The target is the bacterial recombination protein RecR.

Target sequence: MSWNYGARSCLICKDIKRDSSLICVVEDPADIYTFEKNSIFNGIYHVLGGLLSPLDGIGPEDINISTLINRLKTGDEIIIATNSSIEGETTSLYIAKLLGEKSINVTRLARGIPMGANLEYIDDATIQRAIEGRTAL

Starting nanobody (numbered sequentially, not by an antibody scheme): EVQLVESGGGVVQPGGSLRLSCAASGSTSNIRAMAWYRQAPGKQRELVALIFKDGAIYSADSVKGRFTISRVNAKDTVYLQMNSLRPEDTALYYCYMKLGSSEDRNEYWGQGTLVTVSS

Here is the predicted structure of the unmutated complex.
């Protein structure tokens, strides 16, 4: 699989059998493998090439946010799949705010307790989100 | 193939209300979004309101608070409730649908329904 940052040379993005209106936004090309190995995602990807980090001086112009915005069309959905670190959440909120006044559906991956997981070994942020997203039986 | 049929257009006085409806027929499994656009004489077609598969809504600033888009999930029907109508809302209103399909054609348009707001 040949990857360039952004959408211009992405072989998955050029696959006419995929839903080009559903874009999974990931930090790194390696994250694409995680989704592709299960063969259940039929959209395309946008690779940010990093996350916003005020402490490290990484701003929106240093990563592929403008190319993300420019590739989107009315009615597209993006799924933000950045990690749950401070940088990942900062990046997801920035993108959501930037697109909140546009005709783009901005969603994020559901977060919860993995199947078979031992609660003792799960980080606090994941447990908090799982509690917040609890559903009735 | 999908067909979109609009209804509910007409002539109304300023301050009045109209409800547009759009029914989709054909192969409509996996609707990404449904929307209303409008085109006034001499202007480009513009997005008025859009509702996504998950129920999220977008509305243009010019109609916020006055127009409400809604959808009945089981019927593939989208509505536009237009309140407090103004002369500048006069336009041909088009129904739009976007499918999340791998087919070449994933965007569909209706023929339009005319809304005239006249004093």
């Amino acid at each position: 699989m040949s990857w360039n940052y952004g959408a211009r040379s992405c072989l998955i993005c050029k696959d006419i059998k995929r839903d080009s209106s559903l874009i999974c936004v990931v930090e790194d090309p390696a994250d694409i493998y995680t989704f592709e190995k299960n063969s259940i995602f039929n959209g395309i990807y946008h690779v940010l090439g990093g996350l916003l980090s005020p402490l490290d001086g990484i701003g929106p112009e240093d990563i592929n946010i403008s190319t993300l915005i420019n590739r989107l069309k009315t009615g597209d959905e993006i799924i933000i799949a950045t990690n749950s670190s401070i940088e990942g959440e900062t990046t997801s909120l920035y993108i959501a705010k930037l697109l909140g006044e546009k005709s783009i559906n901005v969603t994020r991956l559901a977060r919860g307790i993995p199947m078979g997981a031992n609660l003792e070994y799960i980080d606090d942020a994941t447990i908090q989100r799982a509690i917040e997203g609890r559903t009735a039986l | 193939e999908v067909q979109l049929v609009e209804s509910g257009g007409g002539v109304v006085q300023p301050g009045g209300s109209l409800r547009l409806s759009c029914a989709a027929s054909g192969s409509t499994s996996n609707i990404r979004a449904m929307a209303w656009y409008r085109q006034a004489p001499g202007k480009q077609r513009e997005l008025v309101a859009l509702i996504f598969k998950d129920g999220a809504i977008y509305s243009a600033d010019s109609v916020k608070g006055r127009f409400t888009i809604s959808r009945v999930n089981a019927k593939d029907t989208v509505y536009l409730q237009m309140n407090s109508l103004r002369p500048e809302d006069t336009a041909l209103y088009y129904c739009y649908m976007k499918l999340g399909s791998s087919e070449d054609r994933n965007e569909y348009w209706g023929q339009g329904t005319l809304v005239t707001v006249s004093s």

Every structure and binding outcome here comes from computation, with nothing measured in the lab.

## Trial 1

L50->T/Y58->D/S101->I/S102->R is predicted to weaken binding greatly. In the starting binder, CDR2 residue Y58 lies against target E101, K102 and S103, while L50 grazes target T74, G75 and S103. In CDR3, S101 brushes target D19 and S102 rests on target K17. The variant cannot be placed reliably. Trading an aromatic ring for a carboxylate near target E101 may hurt, but the mutations cannot be judged separately.

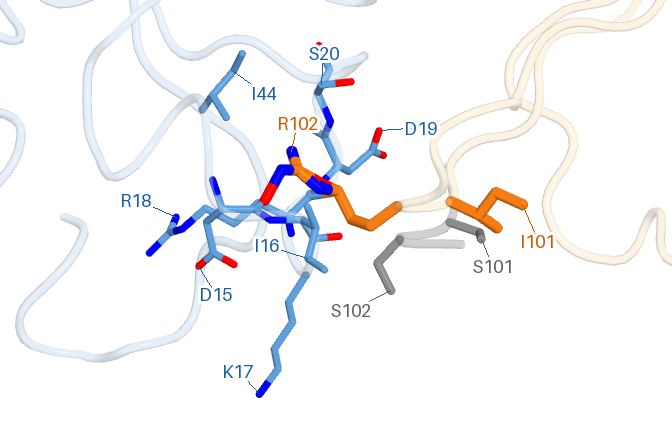
Binder S102->R and S101->I, with old side chains in gray, new ones in orange, and target residues including K17, R18 and D19 in blue. Dashes in these pictures mark polar contacts in a single prediction; some don't hold up in repeat predictions, and the text doesn't count them.

## Trial 2

S101->Y leaves predicted binding about the same. The serine makes only marginal contact with target D19, whereas the tyrosine leans on target K17. There appears to be room for a ring at this CDR3 position but little reward for it, so the starting design remains the incumbent.

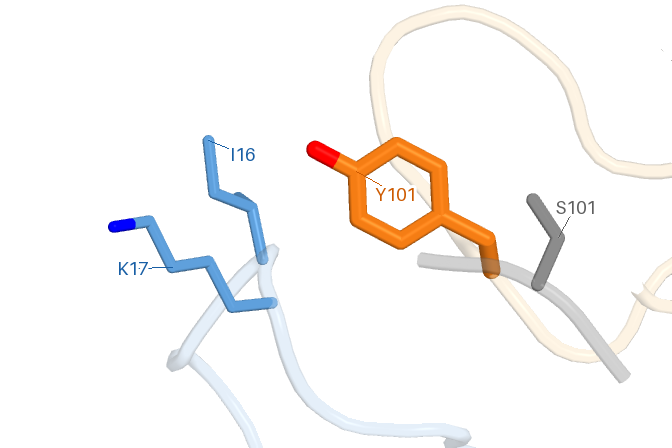
Binder S101->Y beside target I16 and K17.

## Trial 3

F52->Y/D54->G/Y58->R/K98->L is predicted to weaken binding sharply. In the incumbent, F52 sits against target G75, I104 and N105, and D54 hydrogen-bonds to that same N105. Binder K98 forms a salt bridge with target D76, touches G75 and hydrogen-bonds to the T74 backbone. Leucine can supply neither polar interaction, a plausible cost, although the Y58 ring is lost too and no dependable pose emerges.

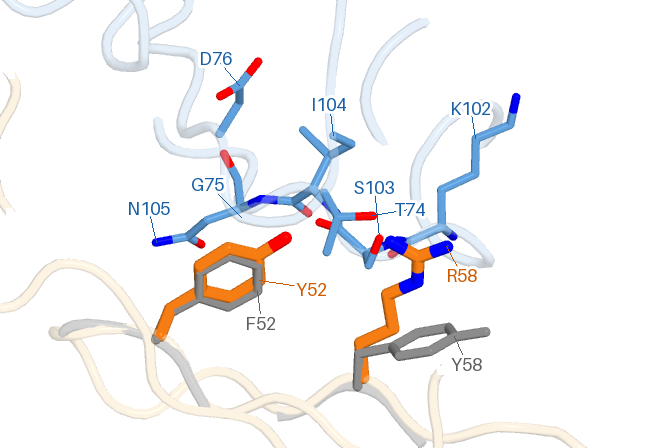
Binder F52->Y and Y58->R, overlaid on the incumbent's pose, near target G75 and K102 through N105.

## Trial 4

On its own, F52->T is predicted to weaken binding severely. With threonine replacing the ring that covers target G75, I104 and N105, the binder has no convincing placement. Glycine leaves its backbone exposed for a flat side chain to lie on, and a short, branched threonine probably cannot span that surface.

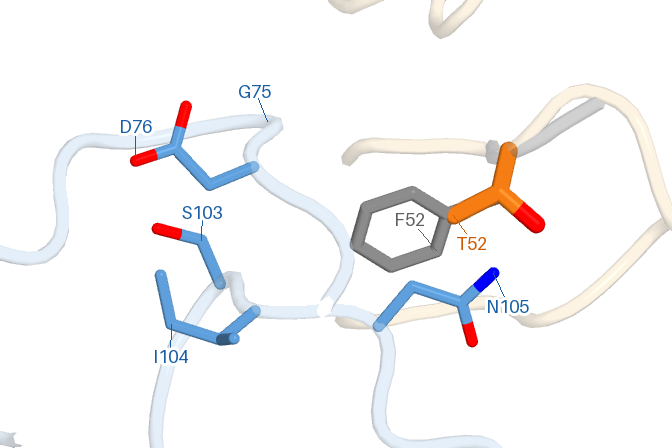
Binder F52->T, superimposed on the incumbent's pose, with target G75, I104 and N105.

## Trial 5

A large loss of binding is predicted for F52->M/A56->T/G100->Y/S102->Q. Beforehand, binder A56 only skims target N105, and binder G100 skims target D19 and S21. The new contacts are uncertain. Removing the F52 ring is a reasonable suspect given trial 4, though the bulk added at binder position 100 could also matter.

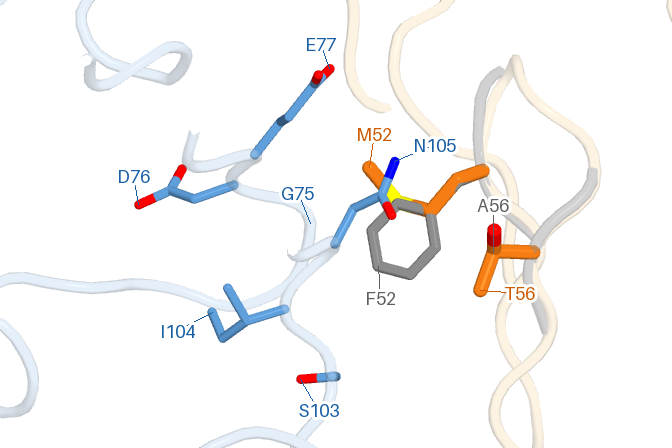
Binder F52->M and A56->T, laid onto the incumbent's pose, near target G75, I104 and N105.

## Trial 6

L50->I/F52->M/Y58->G/S102->I is predicted to weaken binding. It removes the CDR2 rings that cover the target from E101 to N105, and the resulting pose is unreliable. Methionine is hydrophobic but has no flat face, and glycine offers no side chain, so lost packing is a likely explanation.

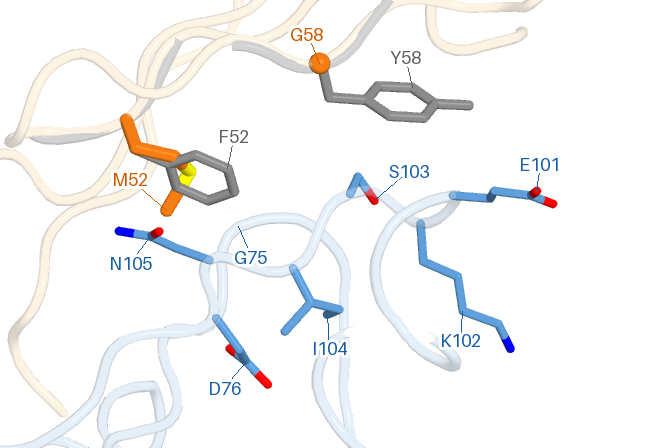
Binder F52->M and Y58->G, overlaid on the incumbent's pose, with target G75 and E101 through N105.

## Trial 7

D54->N/A56->K is predicted to strengthen binding, and the variant becomes the incumbent. Binder N54 keeps the hydrogen bond to target N105. Where alanine hardly reached, K56 lies along N105 and hydrogen-bonds to the backbone of target I104. Elsewhere, binder F52 gains contact with target S103, and binder R32 loses its hydrogen bond to target S21.

Lysine seems well suited here, with a long stem for packing and an amine for a backbone carbonyl. Removing the charge at position 54 may contribute as well, so the credit belongs to the pair.

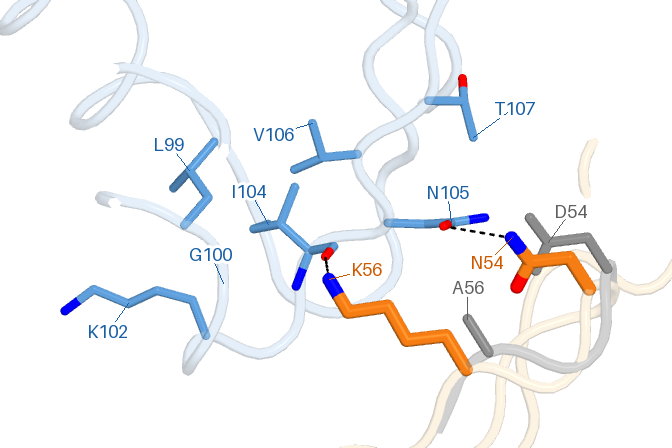
Binder A56->K and D54->N near target I104, N105 and V106.

## Trial 8

S29->F/Y58->N/S101->G/S102->Y is predicted to weaken binding relative to the new incumbent. Binder N58 replaces the ring's packing with hydrogen bonds to target S103 and the K102 backbone, while the salt bridge from framework K64 to target E101 disappears. Binder G101 bonds through its backbone to target D19, and R32 regains target S21. Binder Y102 stays against target K17 and R18, giving up serine's bond to the K17 backbone but adding packing and a hydrogen bond with target N42. Binder position 29 makes no lasting contact either way.

The losses around target E101 may outweigh the gains, since hydrogen bonds on an exposed surface must compete with water.

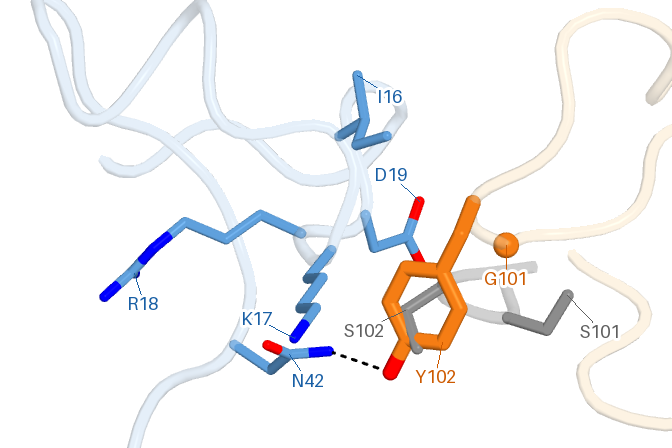
Binder S102->Y and S101->G with target K17, R18, D19 and N42.

## Trial 9

With N54->V/K98->Y, predicted binding is much weaker. Valine cannot reproduce the side-chain hydrogen bond to target N105, and tyrosine lacks the charge that pairs binder K98 with target D76. No trustworthy pose is found, and either loss could be responsible.

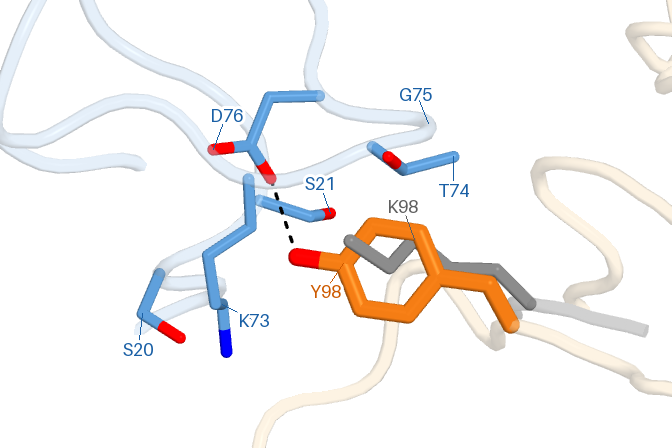
Binder K98->Y beside target T74, G75 and D76.

## Trial 10

L50->Y/N54->H/Y58->F/G100->V is predicted to weaken binding substantially. Binder L50 lightly contacts target T74 and G75, as binder G100 does target D19 and S21. Light contact need not mean spare room, so tyrosine or valine may crowd these sites. Without a settled pose, that cannot be separated from altering N54 or removing the Y58 hydroxyl.

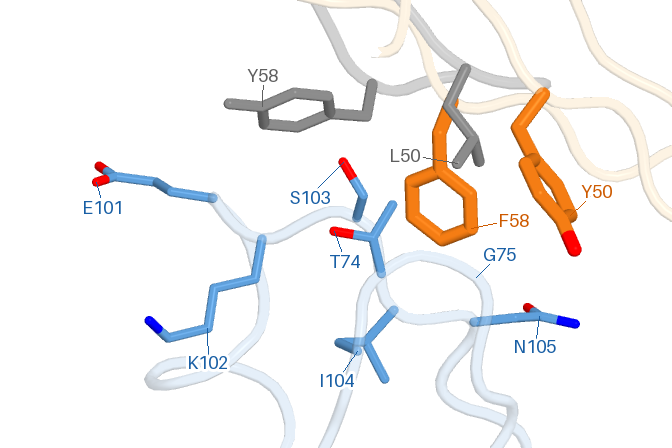
Binder Y58->F and L50->Y near target T74, G75 and E101 through S103.

## Trial 11

R32->V/F52->M/K56->Y/Y58->D brings a steep fall in predicted binding. In the incumbent, CDR1 residue R32 forms salt bridges with target D19 and E77 and rests against target L22. Valine has neither the reach nor the charge for that acidic site. Much of the CDR2 contact surface changes too, so the failure to find a clear pose probably has several causes.

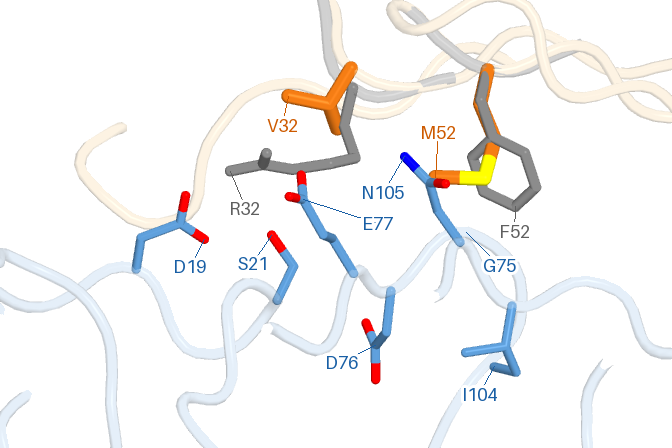
Binder F52->M and R32->V, superimposed on the incumbent's pose, with target D19, G75, E77 and I104.

## Trial 12

N54->Y/Y58->S/G100->Q/S102->R is predicted to weaken binding greatly. It replaces the binder residues that hydrogen-bond to target N105 and the K17 backbone, removes the ring on target E101 through S103, and enlarges a CDR3 glycine. The variant's placement is too uncertain to show which matters most.

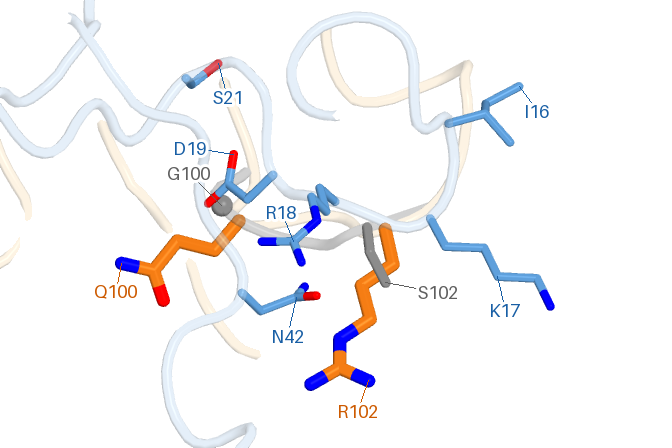
Binder S102->R and G100->Q near target K17, R18, D19 and S21.

## Trial 13

R32->K/K98->R is predicted to weaken binding sharply, leaving no credible pose. Both charges are preserved, which suggests that geometry matters at one or both sites. The broad guanidinium of binder R32 may bridge target D19 and E77 better than lysine can, while the compact amine of K98 may fit better between target D76 and the T74 backbone.

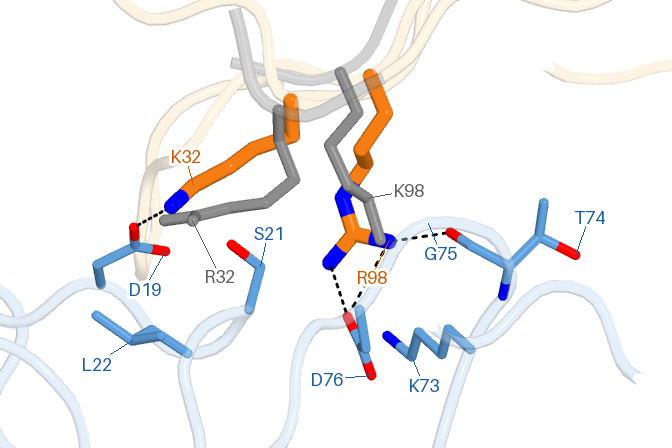
Binder K98->R and R32->K with target D19, L22, T74 and D76.

## Trial 14

S101->G makes essentially no difference to predicted binding and is not carried forward. The glycine backbone hydrogen-bonds to target D19, including its main chain, and binder R32 regains its bond to target S21. However, binder D61 now sits near the like-charged target E101, which might offset those gains.

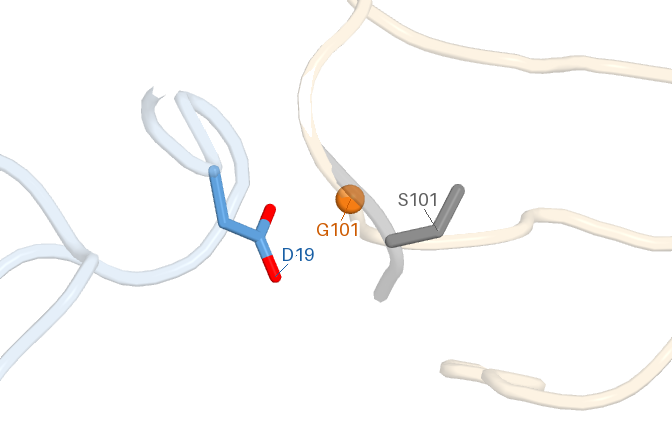
Binder S101->G next to target D19.

## Trial 15

F52->W/S102->K is predicted to weaken binding. The incumbent's F52 fits against target G75 and S103 through N105, and tryptophan may be too large for that spot. Binder S102 contacts target K17 and R18, where a lysine could meet repulsion. Both explanations are tentative because the variant's pose is unresolved.

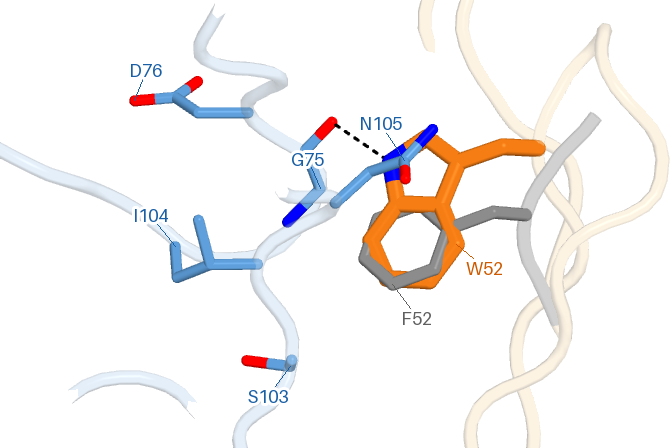
Binder F52->W beside target G75, S103, I104 and N105.

## Trial 16

For R32->N/K56->Y/G100->K/S101->N, the prediction is far weaker binding. Asparagine cannot keep the salt bridges from binder R32 to target D19 and E77, and the K56 amine near the target I104 backbone is gone. These seem likelier causes than losing the faint contacts of binder G100 and S101, but there is no reliable structure to check.

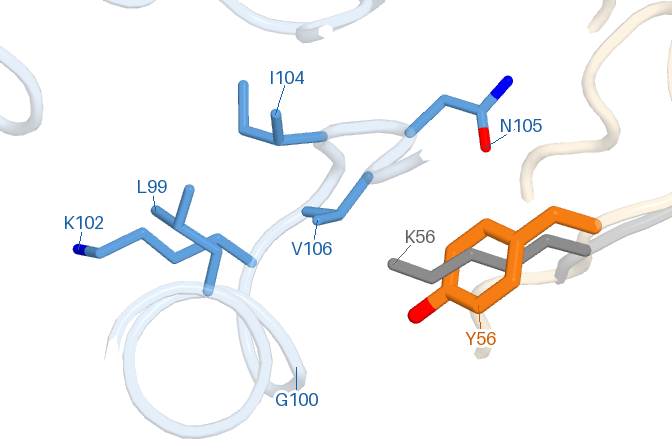
Binder K56->Y near target K102, I104 and N105.

## Trial 17

L50->M is predicted to strengthen binding and joins the incumbent. Leucine only grazes target T74 and G75, whereas methionine settles against both. As the sole mutation, it earns the credit. Its unbranched, flexible side chain probably reaches a surface that leucine falls just short of.

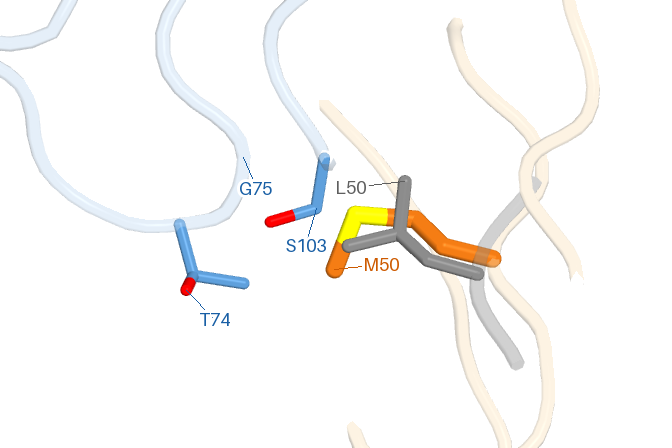
Binder L50->M with target T74, G75 and S103.

## Trial 18

S101->G/E103->G/D104->G/R105->P is predicted to strengthen binding, and all four mutations are kept. Binder E103, D104 and R105 had no persistent contact with the target. Now G103 and G104 form main-chain hydrogen bonds with the backbones of target K17 and S20, respectively, and P105 nestles against target S20 and S21. The binder's G101 backbone bonds to target D19, while S102 gives up its packing against target K17 and R18.

The glycines plausibly let CDR3 lie close along the target loop, with proline restraining its end. S101->G alone was neutral in trial 14, so the gain probably needs at least some of its companions.

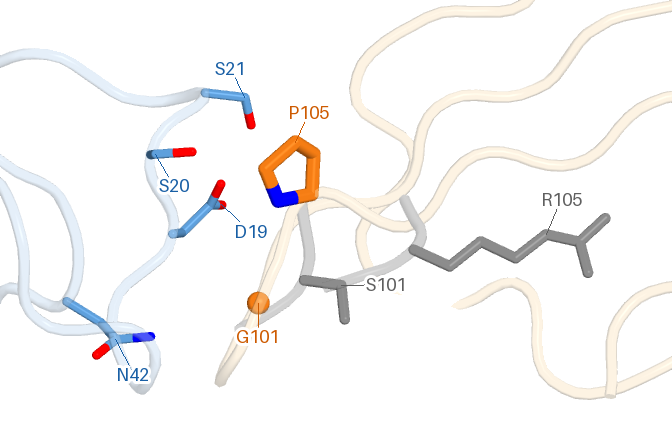
Binder S101->G and R105->P near target D19, S20 and S21.

## What the predictions favor

The best design overall carries L50->M/D54->N/A56->K/S101->G/E103->G/D104->G/R105->P. It is predicted to bind far more strongly than the start, with moderate confidence in the modelled interface.

Final sequence: EVQLVESGGGVVQPGGSLRLSCAASGSTSNIRAMAWYRQAPGKQRELVAMIFKNGKIYSADSVKGRFTISRVNAKDTVYLQMNSLRPEDTALYYCYMKLGGSGGPNEYWGQGTLVTVSS

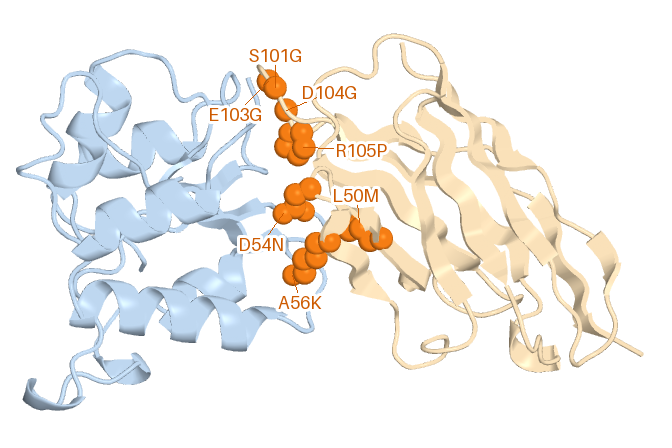
The whole final complex, with the target in pale blue, the binder in pale orange and side chains that differ from the start as orange spheres.

The predictions favor specific basic side chains at the target's acidic sites: binder R32 for D19 and E77, and binder K98 for D76 and the T74 backbone. Framework K64 adds a salt bridge to target E101. In CDR2, they favor methionine at 50 against target T74 and G75, phenylalanine at 52 over target G75 and S103 through N105, and tyrosine at 58 along target E101 through S103. Binder N54 and K56 are favored as a pair, hydrogen-bonding to target N105 and the I104 backbone. In CDR3, glycines at 101, 103 and 104 with proline at 105 suit the target's K17 to S21 loop, largely through backbone contacts.

The clearest thing to avoid is replacing binder F52 with a small residue such as threonine. Every variant that alters binder R32, Y58, K98 or G100 is also predicted to bind more weakly, as is every one with a positive charge at 102, though those mutations always come with others. Preserving charge or adding hydrogen bonds is not enough in these models, which appear to reward a close fit to the target's exposed backbone.